The target is a thioredoxin-dependent peroxiredoxin from a Bacteroidota bacterium.

Target sequence: MSTKLKPGDIAPDFELFDQNLNKFRLGDLINDKPVVIFFYPKDETKICTKEACCFRDKYDEFIKHGVEVIGISCDSVESHQIFSDKHKLPYRILSDREGSVKDAYGVSKVLGIIKGRETFVVNKEGKIIKIYRDAFSGEEHVEQALEALN

Starting binder sequence: QSEFYKIFEEISDGSESDPELRKKIERLEKKGKLPKANRIFLILKREFGIKDPDAIHDLMSDVADAVLDN

Modelled complex:
């Protein structure tokens, strides 16, 4: 898994369970709506909470653009349910327990230590139009995703 | 005391400390790995210019995990 995705590439398809045990498949949104996919390290860490809450606080702007917002981490469905309920997250967060989707998207540790944090904006044709990588900011991921939709 | 402990106490600032990170720090110390974790943390904190207490907290946790897992 050494190939880095770039804008213009087709987003790898996947199927994962959300926090309510409903299946999400990226392929089902092809020719329907754009998707913002944010990969975050772990439920309830300080930066992950800031990031998730900022996506929540700006959720109406994504809905105005007709865009699906999803988060992905390797935490369990149960952990996601608790995290989502606690912070009133209006969007789906998906459980990638084996890390296979994270790997397919090339989301890796920085210097082998710092857990990766990356956001992908995928248009309704399934093509990646923006990739933002920043392990130490939550809020900038949201702003970068919004900028790609204008 | 290591800079790791000093900084952890500073970001706790007399309020309740994060029990999960505290447990990781205690495990590092019990296993004799705290000096290694401290060295790595300080290098990364400087390299990335990290000053936000929440980012510092998460960096400490990531470093602790990396050192404890190996």
């Amino acid at each position: 898994m050494s190939t880095k995705l770039k804008p213009g590439d087709i987003a790898p398809d996947f199927e994962l369970f959300d926090q309510n045990l409903n299946k999400f498949r990226l392929g089902d949104l092809i020719n329907d709506k754009p998707v913002v996919i944010f990969f975050y390290p772990k439920d309830e860490t300080k930066i992950c909470t800031k990031e998730a809450c900022c996506f929540r606080d700006k959720y109406d702007e994504f809905i105005k653009h007709g865009v699906e917002v999803i988060g992905i981490s390797c935490d369990s469905v149960e952990s996601h349910q608790i995290f989502s309920d606690k912070h009133k997250l209006p969007y789906r967060i998906l459980s990638d327990r084996e890390g296979s989707v994270k790997d397919a998207y090339g989301v890796s540790k920085v210097l082998g230590i710092i857990k990766g944090r990356e956001t992908f904006v995928v248009n309704k044709e399934g093509k990646i139009i923006k990739i933002y990588r920043d392990a130490f900011s939550g809020e900038e991921h949201v702003e970068q995703a919004l900028e790609a939709l204008n | 005391q290591s800079e790791f402990y000093k900084i952890f106490e500073e970001i706790s600032d007399g309020s309740e400390s994060d029990p999960e990170l505290r447990k990781k720090i205690e495990r590092l110390e019990k296993k004799g790995k705290l000096p290694k974790a401290n060295r790595i943390f300080l290098i990364l904190k400087r390299e990335f210019g990290i000053k936000d207490p929440d980012a510092i907290h998460d960096l400490m946790s990531d470093v602790a995990d990396a050192v404890l897992d190996n």

Every structure and outcome here comes from a computational prediction, and none has been measured in an experiment.

## Across the first three helices

What happens when the binder takes Ile11 to Val, Arg22 to Lys, Lys36 to Glu and Ile40 to Gly? The variant comes out behind in the prediction, so the starting design remains the incumbent. Of these residues, only Ile40 reaches the target, grazing its Ile113, and glycine loses that touch. Glycine also tends to destabilize helices, which may matter more.

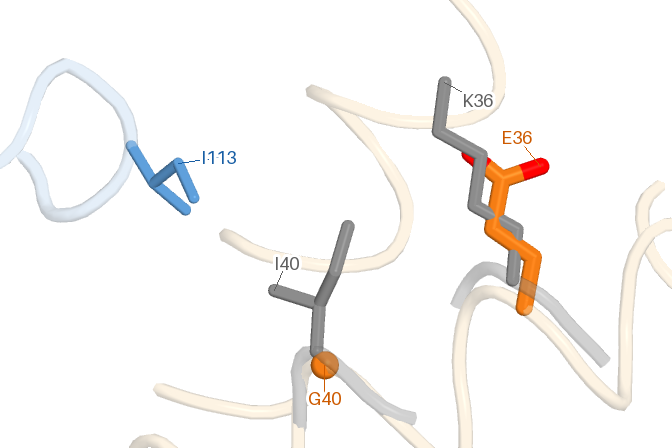
Binder Ile40 to Gly and Lys36 to Glu are shown with target Ile113, with old side chains in gray, new ones in orange and the target in blue. Throughout, dashed lines are the polar contacts of just the one model drawn; a bond that most other predictions lack is treated as absent in the text.

## Helices 3 and 4

How do Ile40 to Val, Asp54 to Thr, Leu59 to Ile and Val63 to Asp fare? They come out far behind, with no reliable predicted binding mode. In the incumbent, Asp54 forms a salt bridge with target Lys50, which neutral threonine cannot do. Leu59 rests on target Ile114, while Ile40 and Val63 brush target Ile113, so Asp63 may also bring a charge to an oily patch.

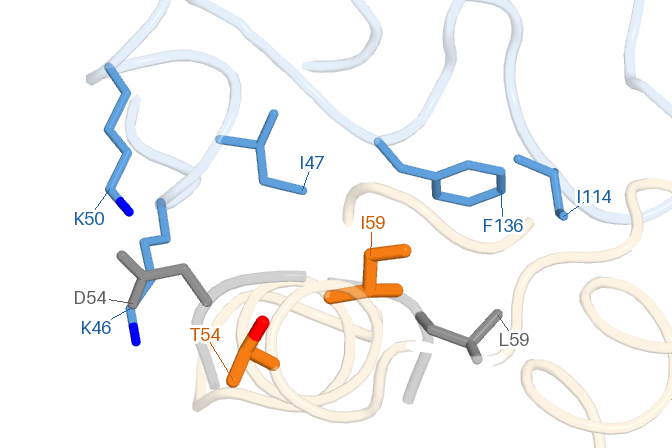
Binder Leu59 to Ile and Asp54 to Thr appear with target Lys46, Lys50 and Ile114.

## Around the loop before helix 4

What about Leu44 to Met, Ile50 to Pro and Asp54 to Asn? The prediction puts this variant far behind and cannot place it with confidence. The incumbent's Leu44 lies against target Ile113 and Ile114, and its Ile50 against target Phe136. Proline could reshape that loop, while asparagine keeps aspartate's size but lacks the charge that pairs with target Lys50.

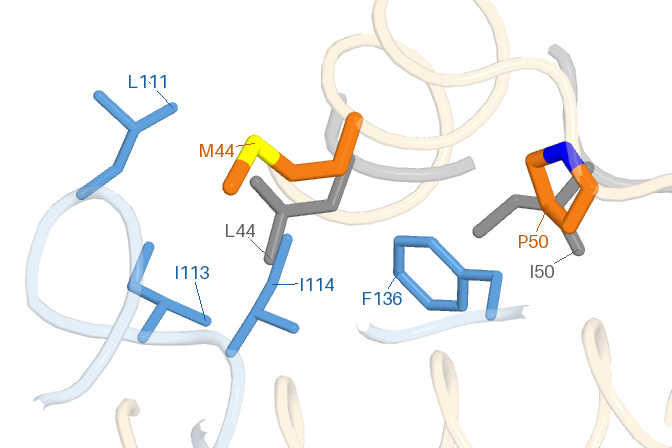
Binder Leu44 to Met and Ile50 to Pro are drawn beside target Ile113, Ile114 and Phe136.

## Two leucines and an aspartate

Where do Leu44 to Met, Leu59 to Asn and Asp65 to Glu leave the design? It comes out behind, and its docking becomes uncertain. Both original leucines cover target Ile114, a nonpolar surface that probably suits asparagine poorly. Glutamate keeps the charge with which Asp65 pairs with target Lys115, though on a longer side chain.

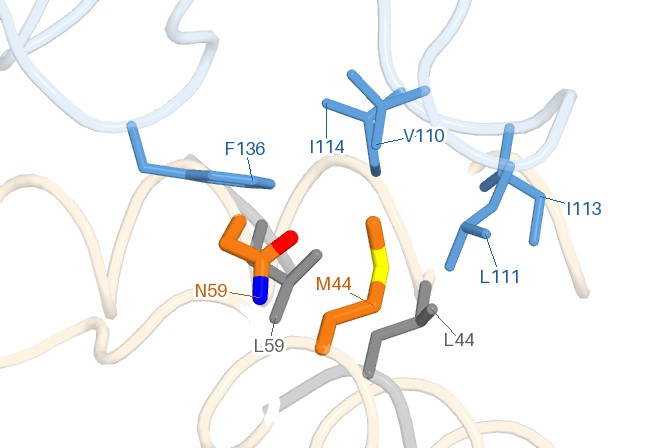
Binder Leu44 to Met and Leu59 to Asn are shown with target Leu111, Ile113 and Ile114.

## Nonpolar residues along helix 4

What do Asp58 to Phe, Asp62 to Phe and Ala66 to Val do? The variant lands far behind in the prediction, without a dependable pose. The incumbent's Asp58 hydrogen-bonds to the backbone of target Lys46 and Ile47, and its Asp62 engages both the backbone and the charge of target Lys115. A phenyl ring can do neither job, which likely explains much of the loss. Valine also adds bulk where Ala66 meets target Ile113.

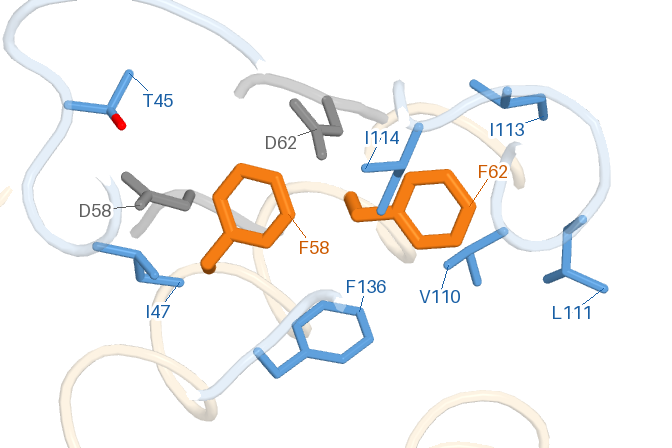
Binder Asp58 to Phe and Asp62 to Phe appear with target Thr45, Ile47 and Ile114.

## From position 48 to 59

How does the binder respond to Phe48 to Met, Asp52 to Trp, Asp54 to Leu and Leu59 to Ile? It comes out behind, and the model finds no convincing fit. Phe48 normally spans target Leu111, Ile114 and Phe136, which a slimmer methionine may cover less well. The variant also removes the binder aspartates that pair with target Lys50 and alters the side chain at 59, beside target Ile114.

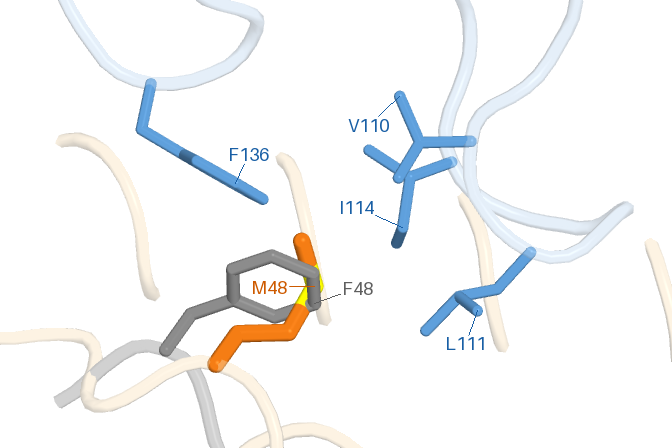
Binder Phe48 to Met is drawn with target Leu111, Ile114 and Phe136.

## A pair of aspartates

What follows from Asp52 to Thr and Asp62 to Glu? The prediction leaves this variant far behind, with its placement unresolved. Threonine cannot reproduce Asp52's salt bridge with target Lys50. Glutamate keeps Asp62's charge, but its extra carbon may spoil the geometry needed to reach both the backbone and side chain of target Lys115. Either substitution could be responsible.

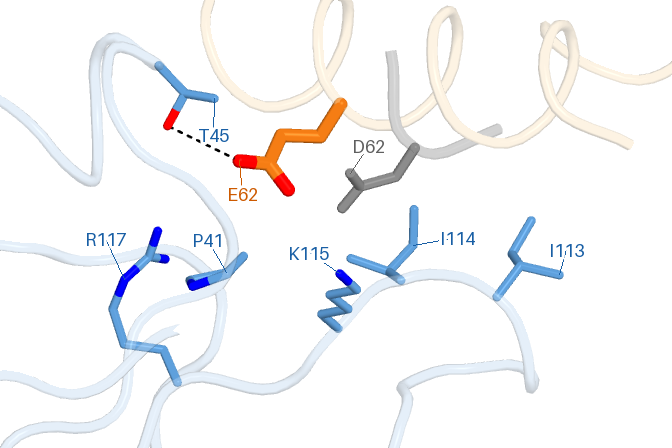
Binder Asp62 to Glu is shown with target Ile114, Lys115 and Arg117.

## Positions 55 and 61

How does the design do with Ala55 to Val and Ser61 to Asp? It comes out ahead in the prediction and becomes the incumbent. Ala55 only skims target Ile47 and Phe136, whereas valine nestles against both, plausibly filling spare nonpolar space. Asp61 comes just within reach of target Lys115, where serine had no lasting contact. The pair prevails even though binder Lys24 now sits near the like charge of target Lys42.

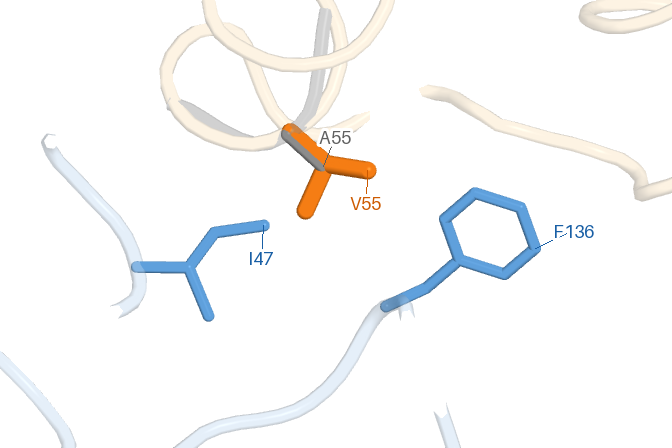
Binder Ala55 to Val appears with target Ile47 and Phe136.

## Four polar residues

What comes of the binder substitutions Glu3 to Arg, Ser17 to Ala, Asn38 to Ala and Glu47 to Ile? This variant comes out ahead, and all four carry forward. None of these positions holds a steady target contact before or after, so contacts do not explain the result. Alanine favors helices and might firm up the binder's fold.

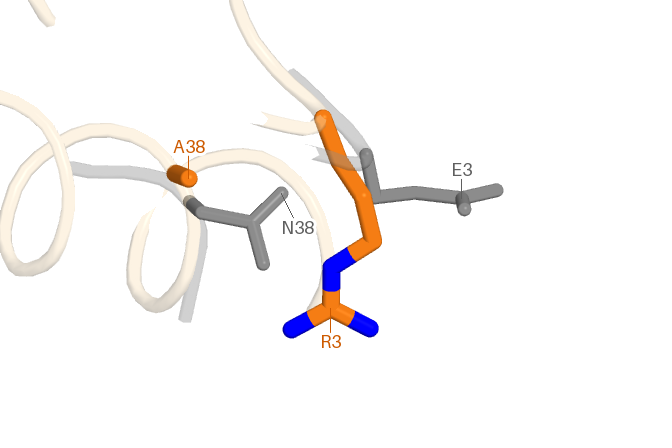
Binder Glu3 to Arg and Asn38 to Ala are shown, with no target residue close enough to draw.

## The middle of helix 4

How do Asp54 to Ser, Leu59 to Phe and Asp62 to Leu compare? They come out far behind in the prediction. Ser54 still touches target Lys46 but loses the salt bridge to Lys50, and Leu62 gives up the hydrogen bond and salt bridge to target Lys115. Phe59 newly reaches target Ala135 and Phe136, and Leu62 reaches target Pro41, yet binder Phe48 slips off target Leu111 and Ile114. The added nonpolar contact apparently cannot repay these losses.

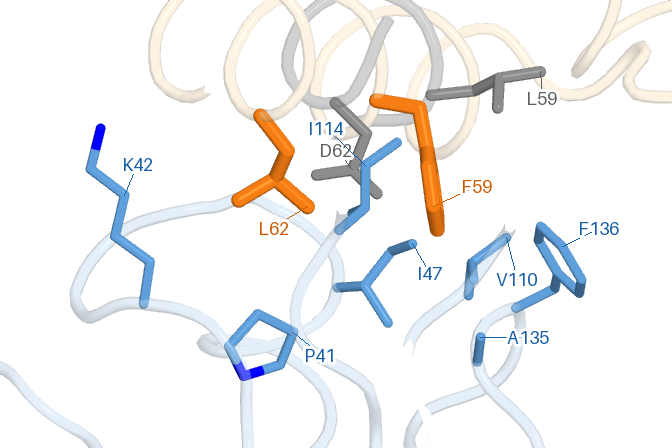
Binder Asp62 to Leu and Leu59 to Phe are drawn with target Pro41, Ile114, Ala135 and Phe136.

## The N-terminal end

What is the effect of Gln1 to Ser, Tyr5 to Trp and Ile11 to Val? The prediction puts the variant ahead, making it the new incumbent. Val11 only grazes target Lys46, and the other two stay clear of the target. The larger change is nearby, where binder Asp13 and Asp18 gain salt bridges to target Lys46, and binder Glu16 gains one to target Lys86. The substitutions may reposition this acidic stretch, but Val11 also appeared in the first variant and cannot take the credit alone.

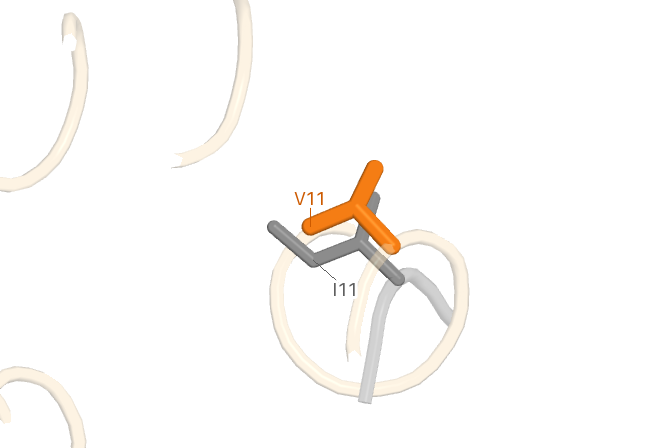
Binder Ile11 to Val is shown, with no target residue near enough to include.

## Positions 15, 19 and 22

Do Ser15 to Asp, Pro19 to Ile and Arg22 to Phe make a difference? The variant comes out about level, and the incumbent stays. Asp15 turns a faint touch on target Lys46 into a salt bridge, while the other two positions remain out of contact. That lysine already has acidic partners, so another may add little.

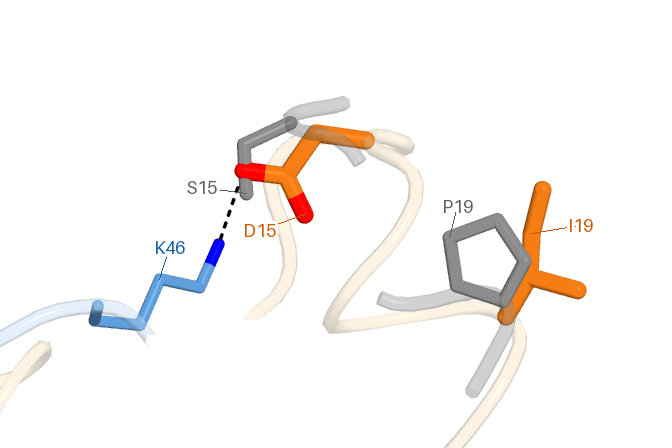
Binder Ser15 to Asp and Pro19 to Ile appear with target Lys46.

## Positions 15, 19 and 45

What if Ser15 to Asp and Pro19 to Ile come with Lys45 to Met instead? The prediction is again roughly even, so nothing carries forward. Asp15 pairs with target Lys46 as before, and binder position 45 stays off the target with either side chain. A new salt bridge evidently does not guarantee stronger predicted binding.

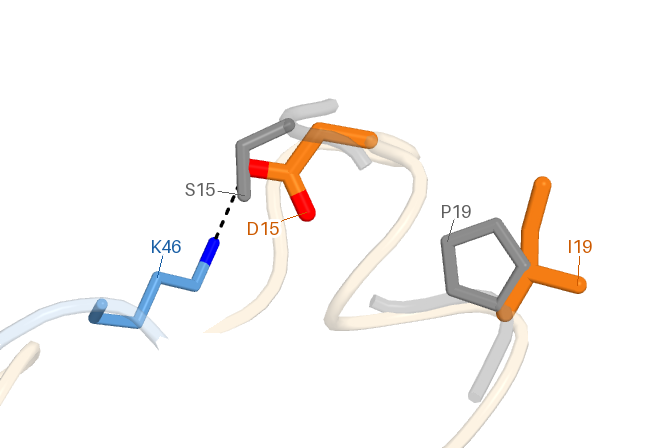
Binder Ser15 to Asp and Pro19 to Ile are drawn beside target Lys46.

## Positions 13, 17 and 55

Where do Asp13 to Asn, Ala17 to Val and Val55 to Ala land? They come out behind the incumbent. Asn13 and Val17 both lose touch with target Lys46, and Ala55 keeps target Ile47 but no longer reaches Phe136. Binder Glu16 trades its salt bridge with target Lys86 for a backbone hydrogen bond with Lys46, and binder Glu20 pairs with target Lys42. Those new contacts seem not to compensate.

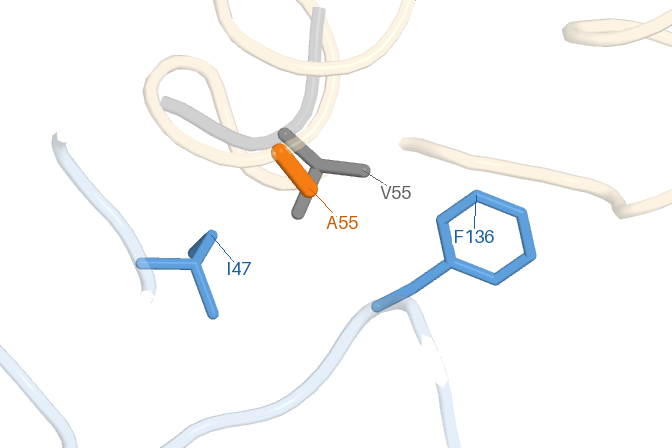
Binder Val55 to Ala is shown with target Ile47 and Phe136.

## Three conservative substitutions

How do Glu16 to Asp, Leu44 to Met and Val55 to Ile turn out? This variant finishes behind in the prediction. The shorter Asp16 misses target Lys86, and binder Asp13 and Asp18 lose their bridges to target Lys46. Met44 shifts from target Ile113 and Ile114 to Leu111. Ile55 keeps valine's partners, so the other two substitutions are likelier causes.

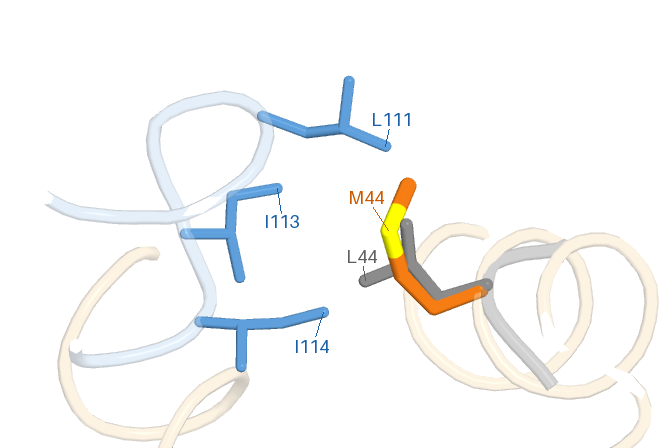
Binder Leu44 to Met appears with target Leu111, Ile113 and Ile114.

## Three amides and a glutamate

What happens with Asp18 to Glu, Phe48 to Asn, Asp54 to Asn and Asp58 to Gln? The variant comes out far behind, with no trustworthy predicted arrangement. The incumbent's Asp18, Asp54 and Asp58 all meet target Lys46, and Asp54 now forms salt bridges with both it and Lys50. The amides remove charge there and replace Phe48's ring at the nonpolar patch, probably undermining both regions at once.

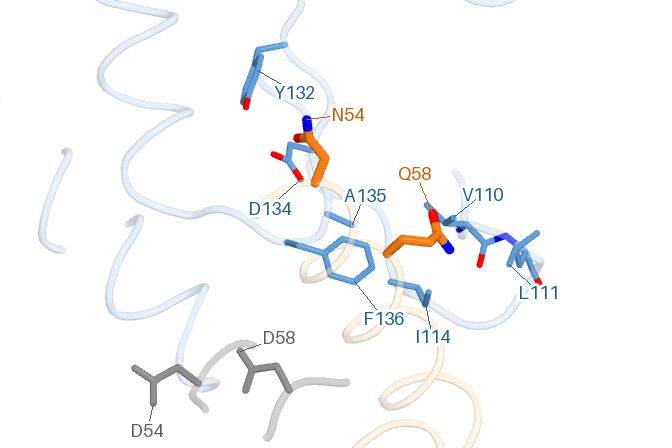
Binder Asp58 to Gln and Asp54 to Asn, with the variant overlaid on the earlier design's pose, are drawn with target Leu111, Ile114 and Phe136.

## Positions 13 and 54

What do Asp13 to Gly and Asp54 to Tyr bring? The prediction places them behind. Tyr54 still lies against target Lys46 and Lys50 but cannot form salt bridges, and Gly13 loses its link to Lys46. Binder Glu16 and Asp18 lose their bridges too, suggesting that the acidic stretch engages as a unit.

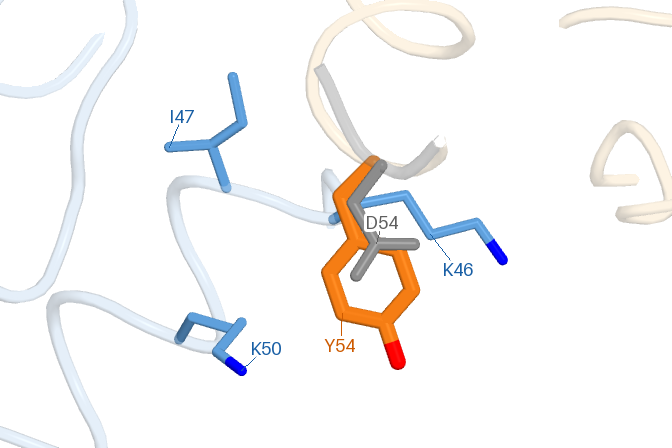
Binder Asp54 to Tyr is shown with target Lys46, Ile47 and Lys50.

## What this target wants

The best design combines Ala55 to Val and Ser61 to Asp with the sets at positions 3, 17, 38 and 47 and at 1, 5 and 11. It comes out far ahead of the start, with a confidently predicted interface.

Final binder sequence: SSRFWKIFEEVSDGSEADPELRKKIERLEKKGKLPKAARIFLILKRIFGIKDPDVIHDLMDDVADAVLDN

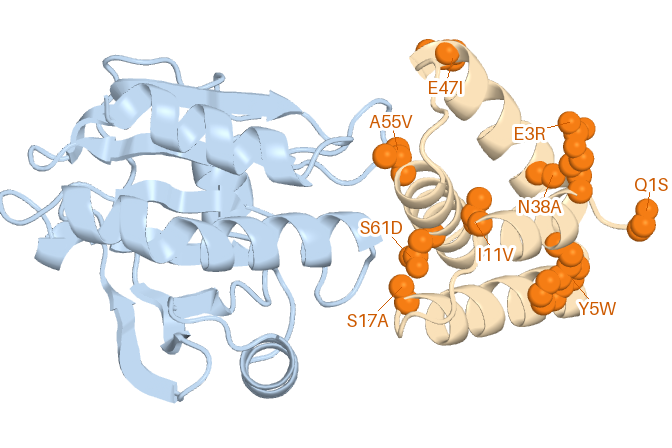
The whole final complex shows the target in pale blue and the binder in pale orange, with side chains that differ from the start as orange spheres.

Every variant changes several residues, so preferences at single positions are inferences. The predictions favor nonpolar side chains of well-matched size over the target's Ile47, Leu111, Ile113, Ile114 and Phe136. The binder supplies these through Leu44, Phe48, Ile50, Val55, Leu59 and Ala66.

Around that patch, they favor acids facing the target's lysines. Binder Asp54 pairs with target Lys46 and Lys50, Asp58 holds the target backbone at Lys46 and Ile47, and Asp62 and Asp65 meet target Lys115. Binder Asp61 ends up paired with target Lys42, while Asp13, Glu16 and Asp18 extend the interface across target Lys46 and Lys86.

The predictions disfavor replacing binder Asp54, Asp58 or Asp62, putting polar residues at 48 or 59, and putting methionine at 44: every variant that does so comes out behind. Crowding another acid around target Lys46 brings no clear predicted gain.